Nanobody recognition of ribonuclease VapC

The target is ribonuclease VapC from Gemmatimonadota: MILVDTSIVIEFARKPTMPVARVVLSRKPAVCGIVLAELYTGVRTDAERTDLEATLRLFGHVPIAEPVWELTGRVSGAMARRGTKIKFQDAAIAATAIHVGLPLWTRDSHFTWVHAEFPELVLFDESDT

The starting binder is a nanobody, numbered sequentially along its chain: QVQLVETGGGLVQPGGSLKLSCAASGSISNYLYMGWYRQAPGKQRELVATMLRGGGIVSEDSVKGRFTISRDNAKNTVYLQMNSLKPEDTAVYYCNARFLNEPGTNYWGQGTQVTVSS

Structure prediction before any mutation:
């Protein structure tokens, strides 16, 4: 199973590419609660909500377990000390992926910086499908 | 229970055209996606083109500009217009869909043979 950030869901929903569609349709990647919150923050109409909810039926769900919050702080703090501060949301997504042992699928290059500091964060390569 | 009914396959010469149809029958609400896979002899099944519920279209690079996917929402039918056919397009073409009311179930048609040969 693969964990996705918001960038993958948005790409699939708005301007799908073959590599993204191939994985979504065959592997059923999952979102966590941070990604859900980011997606719903962008909803402005009932029609957009309905479309988002239908899209999300193609994605699984990974809950954010309580231990993830301590790891989120460790990730966020380590990145800040290296001078590469990342958003709290990205730290939580990375910590979730590490905790559950899932590769993270993202378009955000910030996660390559997190991988360099935390090699246990594995980044998904869509060419491996 | 849903059935996918495929039509339009056949034998065609290089440069020719075919139009495939896939109609979803039975008790259906809305599809999440409907589209086409193909499997050539000795190869794995590959995604050719699919249409997503919101109207987004994905197609494999080797068929872009030659194959066009379209839909008739009133009939829950998806079409694949195949132009400028090449021998490399020879395969069994499978309709594939997933539906909002059964998001865990991946539906497949029986397959229709497309043969591009002199």
């Amino acid at each position: 199973m693969i964990l996705v950030d918001t960038s993958i869901v948005i790409e699939f929903a708005r301007k799908p590419t073959m590599p993204v569609a191939r994985v979504v349709l065959s592997r059923k990647p999952a979102v966590c609660g941070i990604v859900l919150a980011e997606l719903y923050t962008g909803v402005r109409t009932d029609a957009e909500r309905t479309d988002l909810e239908a899209t999300l039926r193609l994605f699984g769900h990974v809950p954010i377990a309580e231990p993830v919050w301590e790891l989120t702080g460790r990730v966020s703090g380590a990145m800040a000390r290296r001078g590469t501060k990342i958003k709290f949301q990205d730290a939580a997504i990375a910590a979730t992926a590490i905790h559950v042992g899932l590769p993270l699928w993202t378009r955000d290059s910030h996660f390559t910086w997190v991988h360099a500091e935390f090699p246990e964060l594995v980044l998904f390569d869509e060419s491996d499908t | 229970q849903v059935q996918l009914v495929e039509t339009g396959g056949g034998l065609v010469q290089p440069g020719g055209s075919l139009k495939l149809s896939c109609a979803a029958s039975g008790s259906i609400s809305n599809y999440l996606y409907m589209g086409w896979y193909r499997q050539a002899p000795g190869k794995q099944r590959e995604l050719v083109a699919t249409m997503l519920r919101g109207g987004g279209i994905v197609s494999e690079d080797s068929v872009k500009g030659r194959f066009t996917i379209s839909r008739d929402n009133a009939k829950n039918t998806v079409y694949l217009q195949m132009n400028s056919l090449k021998p490399e397009d020879t395969a069994v073409y499978y309709c594939n869909a997933r539906f909002l009311n059964e998001p865990g179930t991946n539906y497949w048609g029986q397959g229709t043979q497309v043969t591009v040969s002199s």

All structures and binding effects described here are predicted by computation, and none has been measured in the laboratory.

Step 1. Mutating Y to F at binder position 33, in CDR1, is predicted to be deleterious. Either ring lies against target L25 and L58. Without the hydroxyl, binder R98 gains a hydrogen bond to the target L25 backbone, but binder L32 and L100 lose contact with target A54. The hydroxyl may help position the surrounding loops. The starting sequence remains the working design.

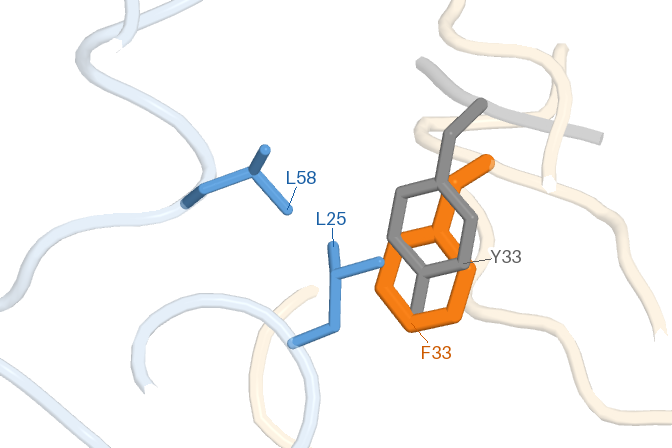
Y to F at position 33 beside target L25 and L58, with the old side chain gray, the new one orange and the target residues blue. Dashes in these pictures mark polar contacts in a single prediction; a bond that most other predictions lack is treated as absent in the text.

Step 2. Changing L to I at position 32 and P to N at position 103 gives a large predicted loss. In the working design, L32 of CDR1 rests against target A54, R57 and L58, and P103 of CDR3 also meets R57. The variant cannot be placed reliably on the target, so its contacts offer no explanation. Neither mutation is kept.

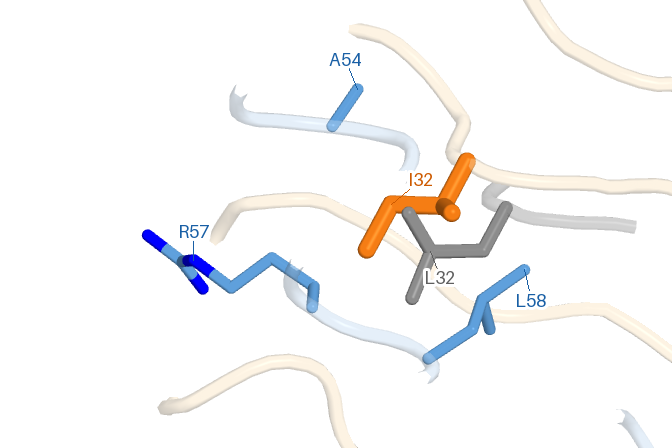
L to I at position 32, with target A54, R57 and L58.

Step 3. The combination of G to D at position 56, L to Y at 100 and P to Q at 103 is strongly disfavored by the calculation. In CDR2, D56 reaches target P16, where glycine had no consistent partner. In CDR3, residue 100 trades target A54 for R57, while residue 103 loses R57. The three effects cannot be separated here, and the set is dropped.

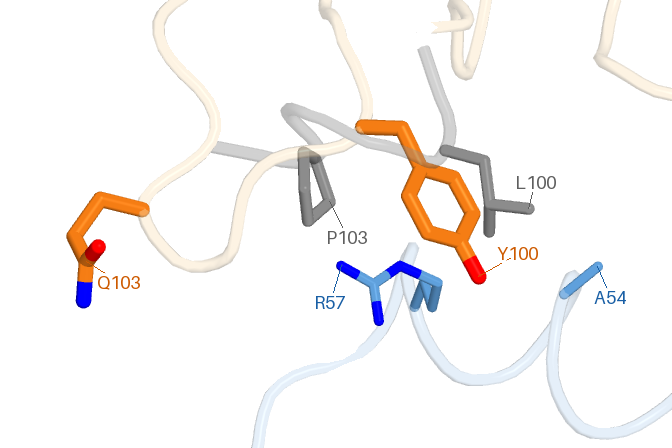
L to Y at position 100 and P to Q at 103, with target A54 and R57.

Step 4. Mutating L to F at position 32, V to Y at 58 and L to N at 100 is predicted to weaken binding greatly. The original V58, in CDR2, sits among target P16, M18 and A21, while L32 and L100 share target A54. Larger rings might crowd these sites, but no dependable model of the complex emerges to test that idea. The working design stands.

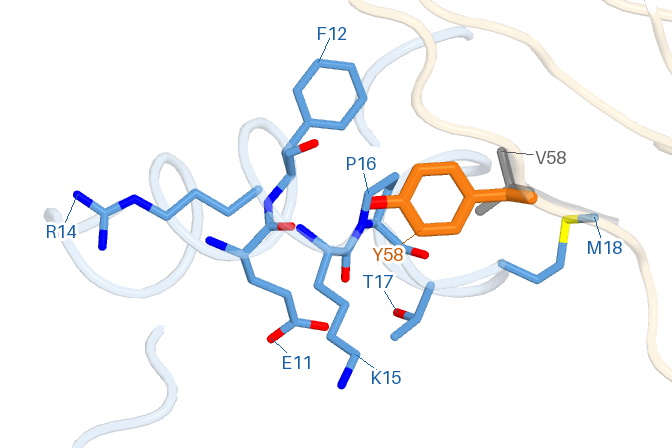
V to Y at position 58, laid onto the earlier design's pose, with target E11, F12 and R14 through M18.

Step 5. On its own, P to Q at position 103 is predicted to be highly deleterious and is discarded. Proline lies against target R57, whereas glutamine finds no lasting contact. Proline also restricts the backbone, so it may hold CDR3 in a suitable shape. This mutation could by itself account for the loss in step 3.

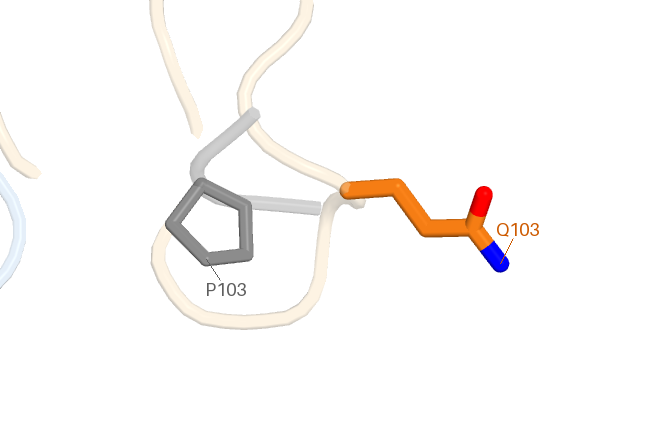
P to Q at position 103, with the old binder laid onto the new pose and no target residue near enough to draw.

Step 6. Replacing G with A at position 56 is predicted to be neutral. The added methyl group meets target P16, which glycine does not consistently reach. There is evidently room for a side chain, but this small nonpolar contact brings no clear advantage, and glycine stays.

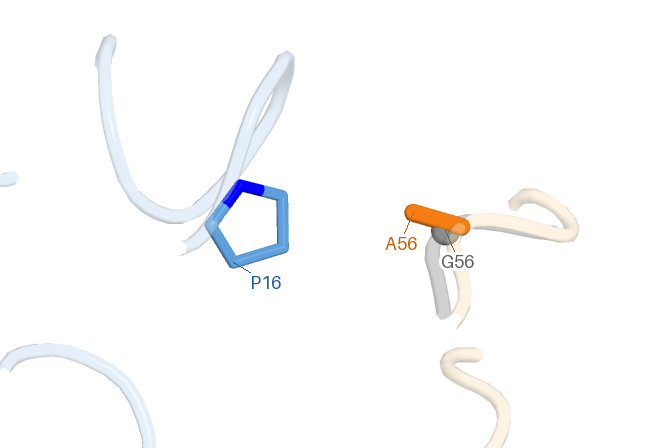
G to A at position 56, with target P16.

Step 7. Together, L to P at position 52 and S to M at 59 produce a large predicted loss. Of these CDR2 residues, L52 contacts target F12 and P16, while S59 only grazes target M18. Proline could distort the backbone at position 52, although the variant's placement is too uncertain to establish a cause. Both mutations are set aside.

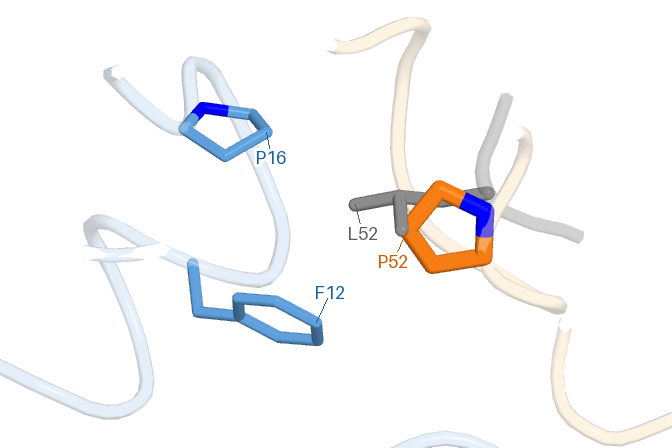
L to P at position 52, with target F12 and P16.

Step 8. Mutating G to D at position 104 is predicted to be beneficial. Glycine at this CDR3 position has no regular partner, while aspartate forms a salt bridge with target K28. Engaging this previously unused lysine is the likely source of the gain. D104 enters the working design.

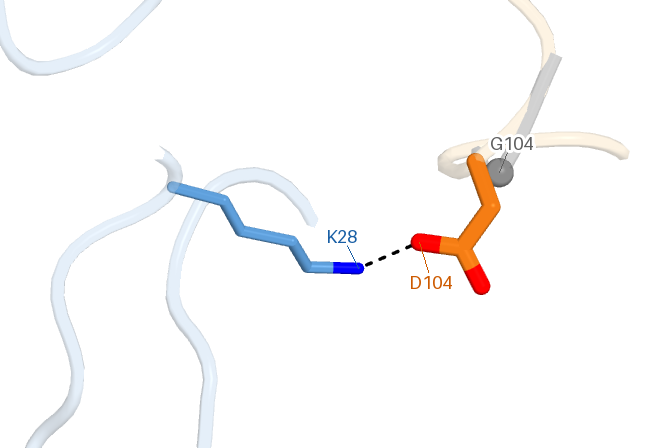
G to D at position 104, with target K28.

Step 9. Changing L to G at position 32, Y to S at 33 and L to E at 52 is predicted to be severely deleterious. The original side chains cover much of the target's nonpolar surface, including F12, P16, L25, A54 and L58. Small or charged replacements plausibly leave it poorly covered, but the variant has no trustworthy pose to confirm this. None is retained.

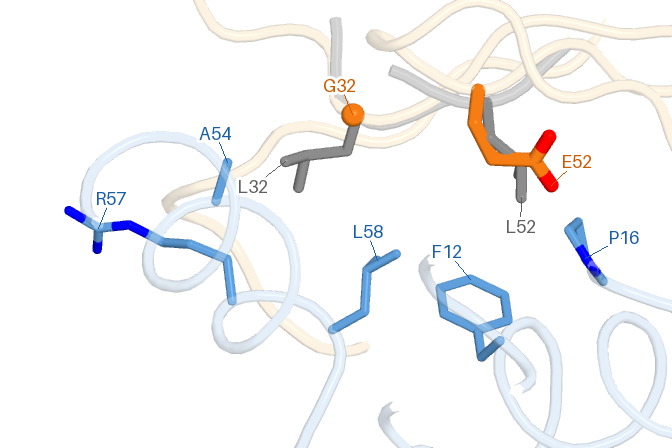
L to E at position 52 and L to G at 32, laid onto the earlier design's pose, with target F12, P16, A54, R57 and L58.

Step 10. The pair L to F at position 52 and L to Y at 100 is predicted to strengthen binding. F52 keeps target F12 and P16 and extends to A21, L25 and L58, apparently filling a hydrophobic site that leucine only partly occupies. Y100 keeps target A54 and adds R57, both through close contact and through a hydrogen bond from the binder backbone. Either mutation may contribute, and both join the working design.

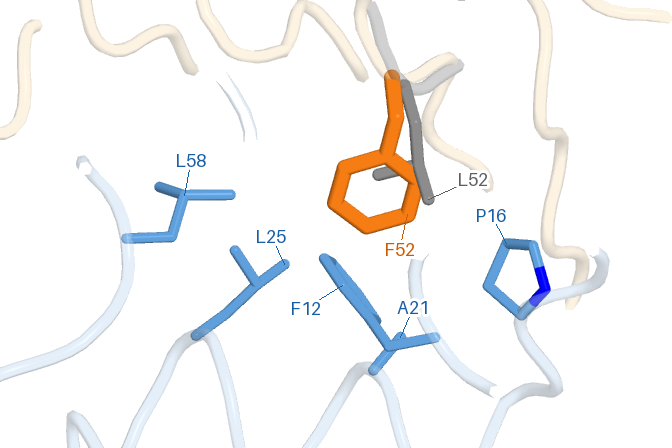
L to F at position 52, with target F12, P16, A21, L25 and L58.

Step 11. Mutating R to F at position 53, G to N at 54 and G to N at 56, all in CDR2, yields a predicted gain. R53 pairs with target D51 in the starting design but by now touches only A54, whereas F53 spreads across target D51, A54 and T55. The asparagine amides suit exposed main-chain groups: N54 hydrogen-bonds to the backbone of target A13, and N56 to that of A13 and R14, while also resting against P16. Binder F52 loses target A21 and binder V58 loses target T17, but the additions appear to outweigh this. All three mutations are carried forward.

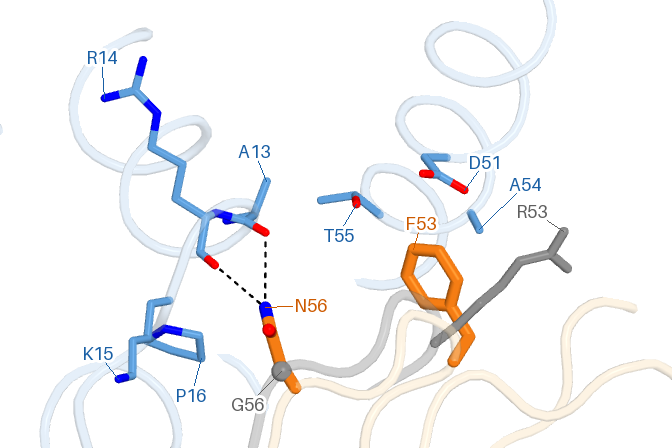
R to F at position 53 and G to N at 56, with target A13 through P16, D51, A54 and T55.

Step 12. Changing F to Q at position 52 and R to L at 98 is heavily disfavored by the calculation. Q52 retains target F12 but gives up P16, L25 and L58. In CDR3, L98 lacks the arginine's hydrogen bond to the target L25 backbone and only brushes L58. Binder Y33 also loses target L58, and binder N56 no longer lies against P16, suggesting a general loosening. The pair is rejected.

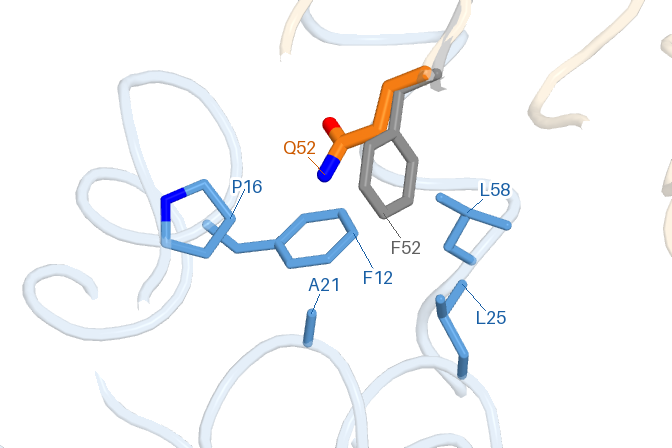
F to Q at position 52, with target F12, P16, A21, L25 and L58.

Step 13. Mutating F to K at position 52 and F to L at 53 is predicted to weaken binding. K52 hydrogen-bonds to the backbone of target F12 and A13, but of the ring's nonpolar contacts it keeps only F12. L53 has no stable partner, while binder N54 picks up a hydrogen bond and close contact with target D51. The new polar interactions seem insufficient to replace the rings, and both phenylalanines stay.

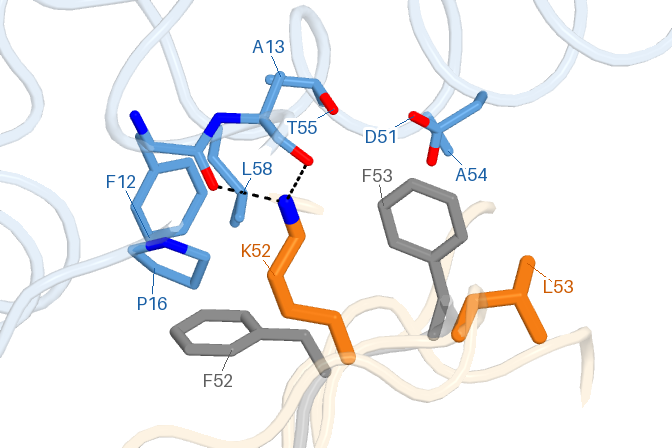
F to K at position 52 and F to L at 53, with target F12, A13, P16, D51, A54, T55 and L58.

Step 14. The single mutation F to S at position 53 brings a predicted loss. Serine scarcely reaches target A54 and leaves D51 and T55 uncovered, although binder V58 regains target T17. This supports a contribution from the broad ring at position 53, which the working design keeps.

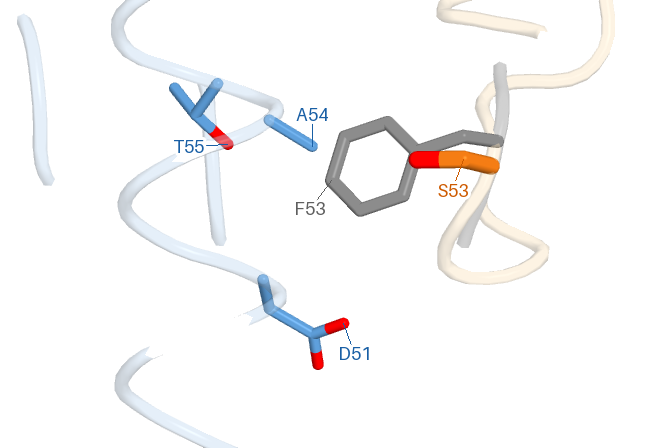
F to S at position 53, with target D51, A54 and T55.

Step 15. Combining Y to F at position 33, Y to W at 100 and P to D at 103 is predicted to be strongly deleterious. F33 and W100 preserve their predecessors' contacts, and D103 adds a salt bridge with target R57. Binder F52 regains target A21, while binder R98 loses its hydrogen bond to the L25 backbone. These contacts do not explain so large a loss, though steps 1 and 5 cast suspicion on removing Y33 and P103. The working design is unchanged.

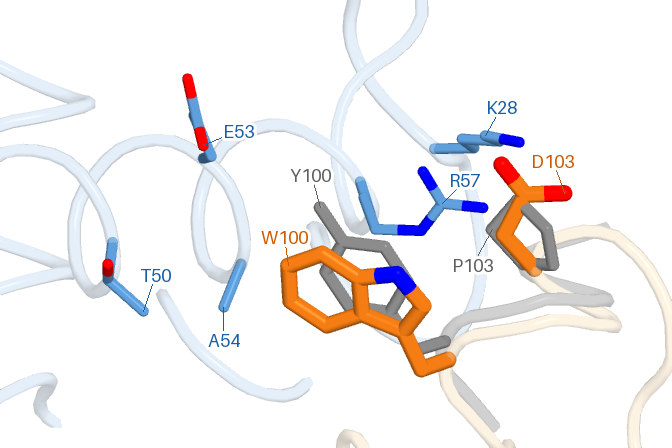
Y to W at position 100 and P to D at 103, with target K28, T50, E53, A54 and R57.

Step 16. Changing F to L at position 52, N to A at 56 and D to G at 104 gives a large predicted loss. L52 reaches only target F12, A56 touches P16 without the asparagine's hydrogen bonds, and G104 abandons target K28. Binder N54 also loses its bond to the target A13 backbone. The mutations undo parts of several earlier gains at once, and none is adopted.

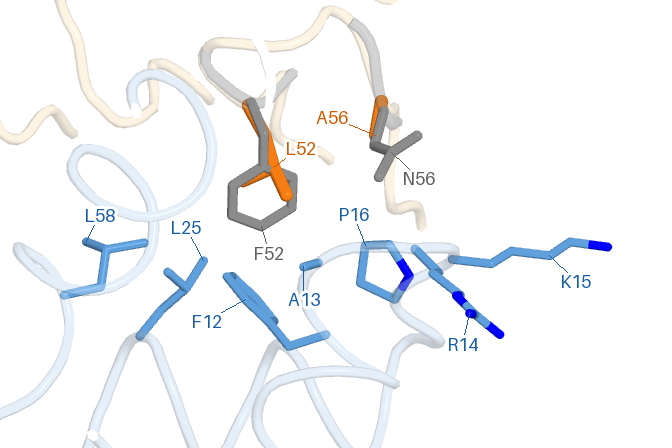
F to L at position 52 and N to A at 56, with target F12 through P16, L25 and L58.

Step 17. Substituting D to N at position 104 is neutral by the calculation. The salt bridge with target K28 becomes a hydrogen bond. Taken with step 8, this suggests that a polar partner for the lysine matters more than a formal charge. D104 is retained.

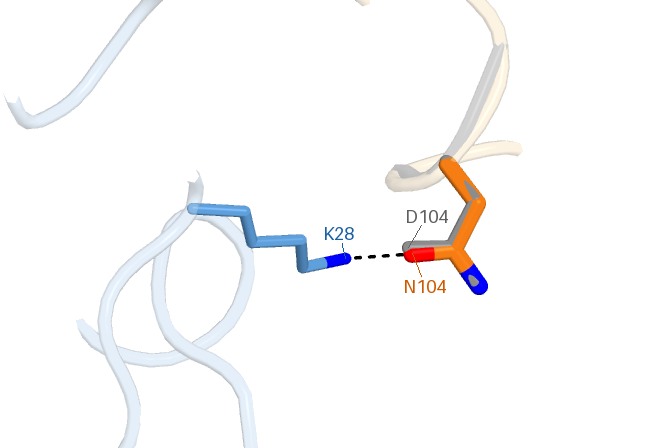
D to N at position 104, with target K28.

Step 18. Mutating L to T at position 32 is predicted to weaken binding markedly. Threonine keeps target L58 but loses A54 and R57, and binder P103 also parts from R57. Leucine's longer nonpolar side chain probably both covers this helical surface and supports the neighboring CDR3 contact. L32 stays.

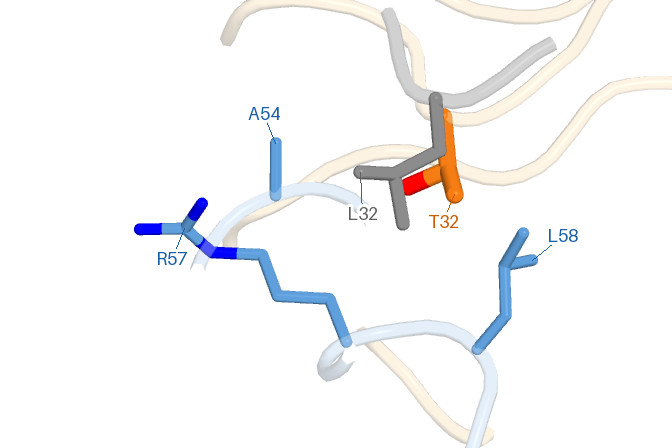
L to T at position 32, with target A54, R57 and L58.

The best design overall is the one reached in step 11, which is strongly favored over the start and has a confidently predicted interface. It carries F52, F53, N54, N56, Y100 and D104, and its sequence is: QVQLVETGGGLVQPGGSLKLSCAASGSISNYLYMGWYRQAPGKQRELVATMFFNGNIVSEDSVKGRFTISRDNAKNTVYLQMNSLKPEDTAVYYCNARFYNEPDTNYWGQGTQVTVSS

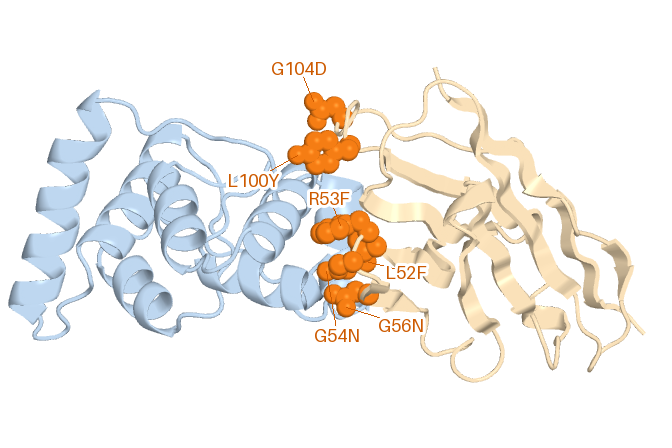
The final complex, with the target pale blue, the binder pale orange and the side chains that differ from the start as orange spheres.

Against this target, the predictions favor broad coverage of the nonpolar surface formed by F12, P16, L25, A54 and L58. Binder L32, Y33 and F52 cover it, with leucine preferred to threonine at position 32 and tyrosine to phenylalanine at 33. The ring of F53 extends the coverage to target D51 and T55, while binder Y100 and P103 engage target R57. The case for F52 and Y100 rests on combined mutations.

Around this center, the predictions favor short polar side chains with definite partners: asparagines at binder positions 54 and 56, introduced together with F53, for the backbone of target A13 and R14, and aspartate or asparagine at 104 for target K28. The final model also places binder R98 at the target L25 backbone, binder L47 and V58 against target M18, and binder E60 in a salt bridge with target R22, though none of these is tested alone.

The calculations disfavor shrinking the side chains at positions 32 and 53, and every variant that puts a polar residue at 52 or replaces P103 is a predicted loss. An added hydrogen bond or salt bridge does not rescue the variants that give up these nonpolar residues.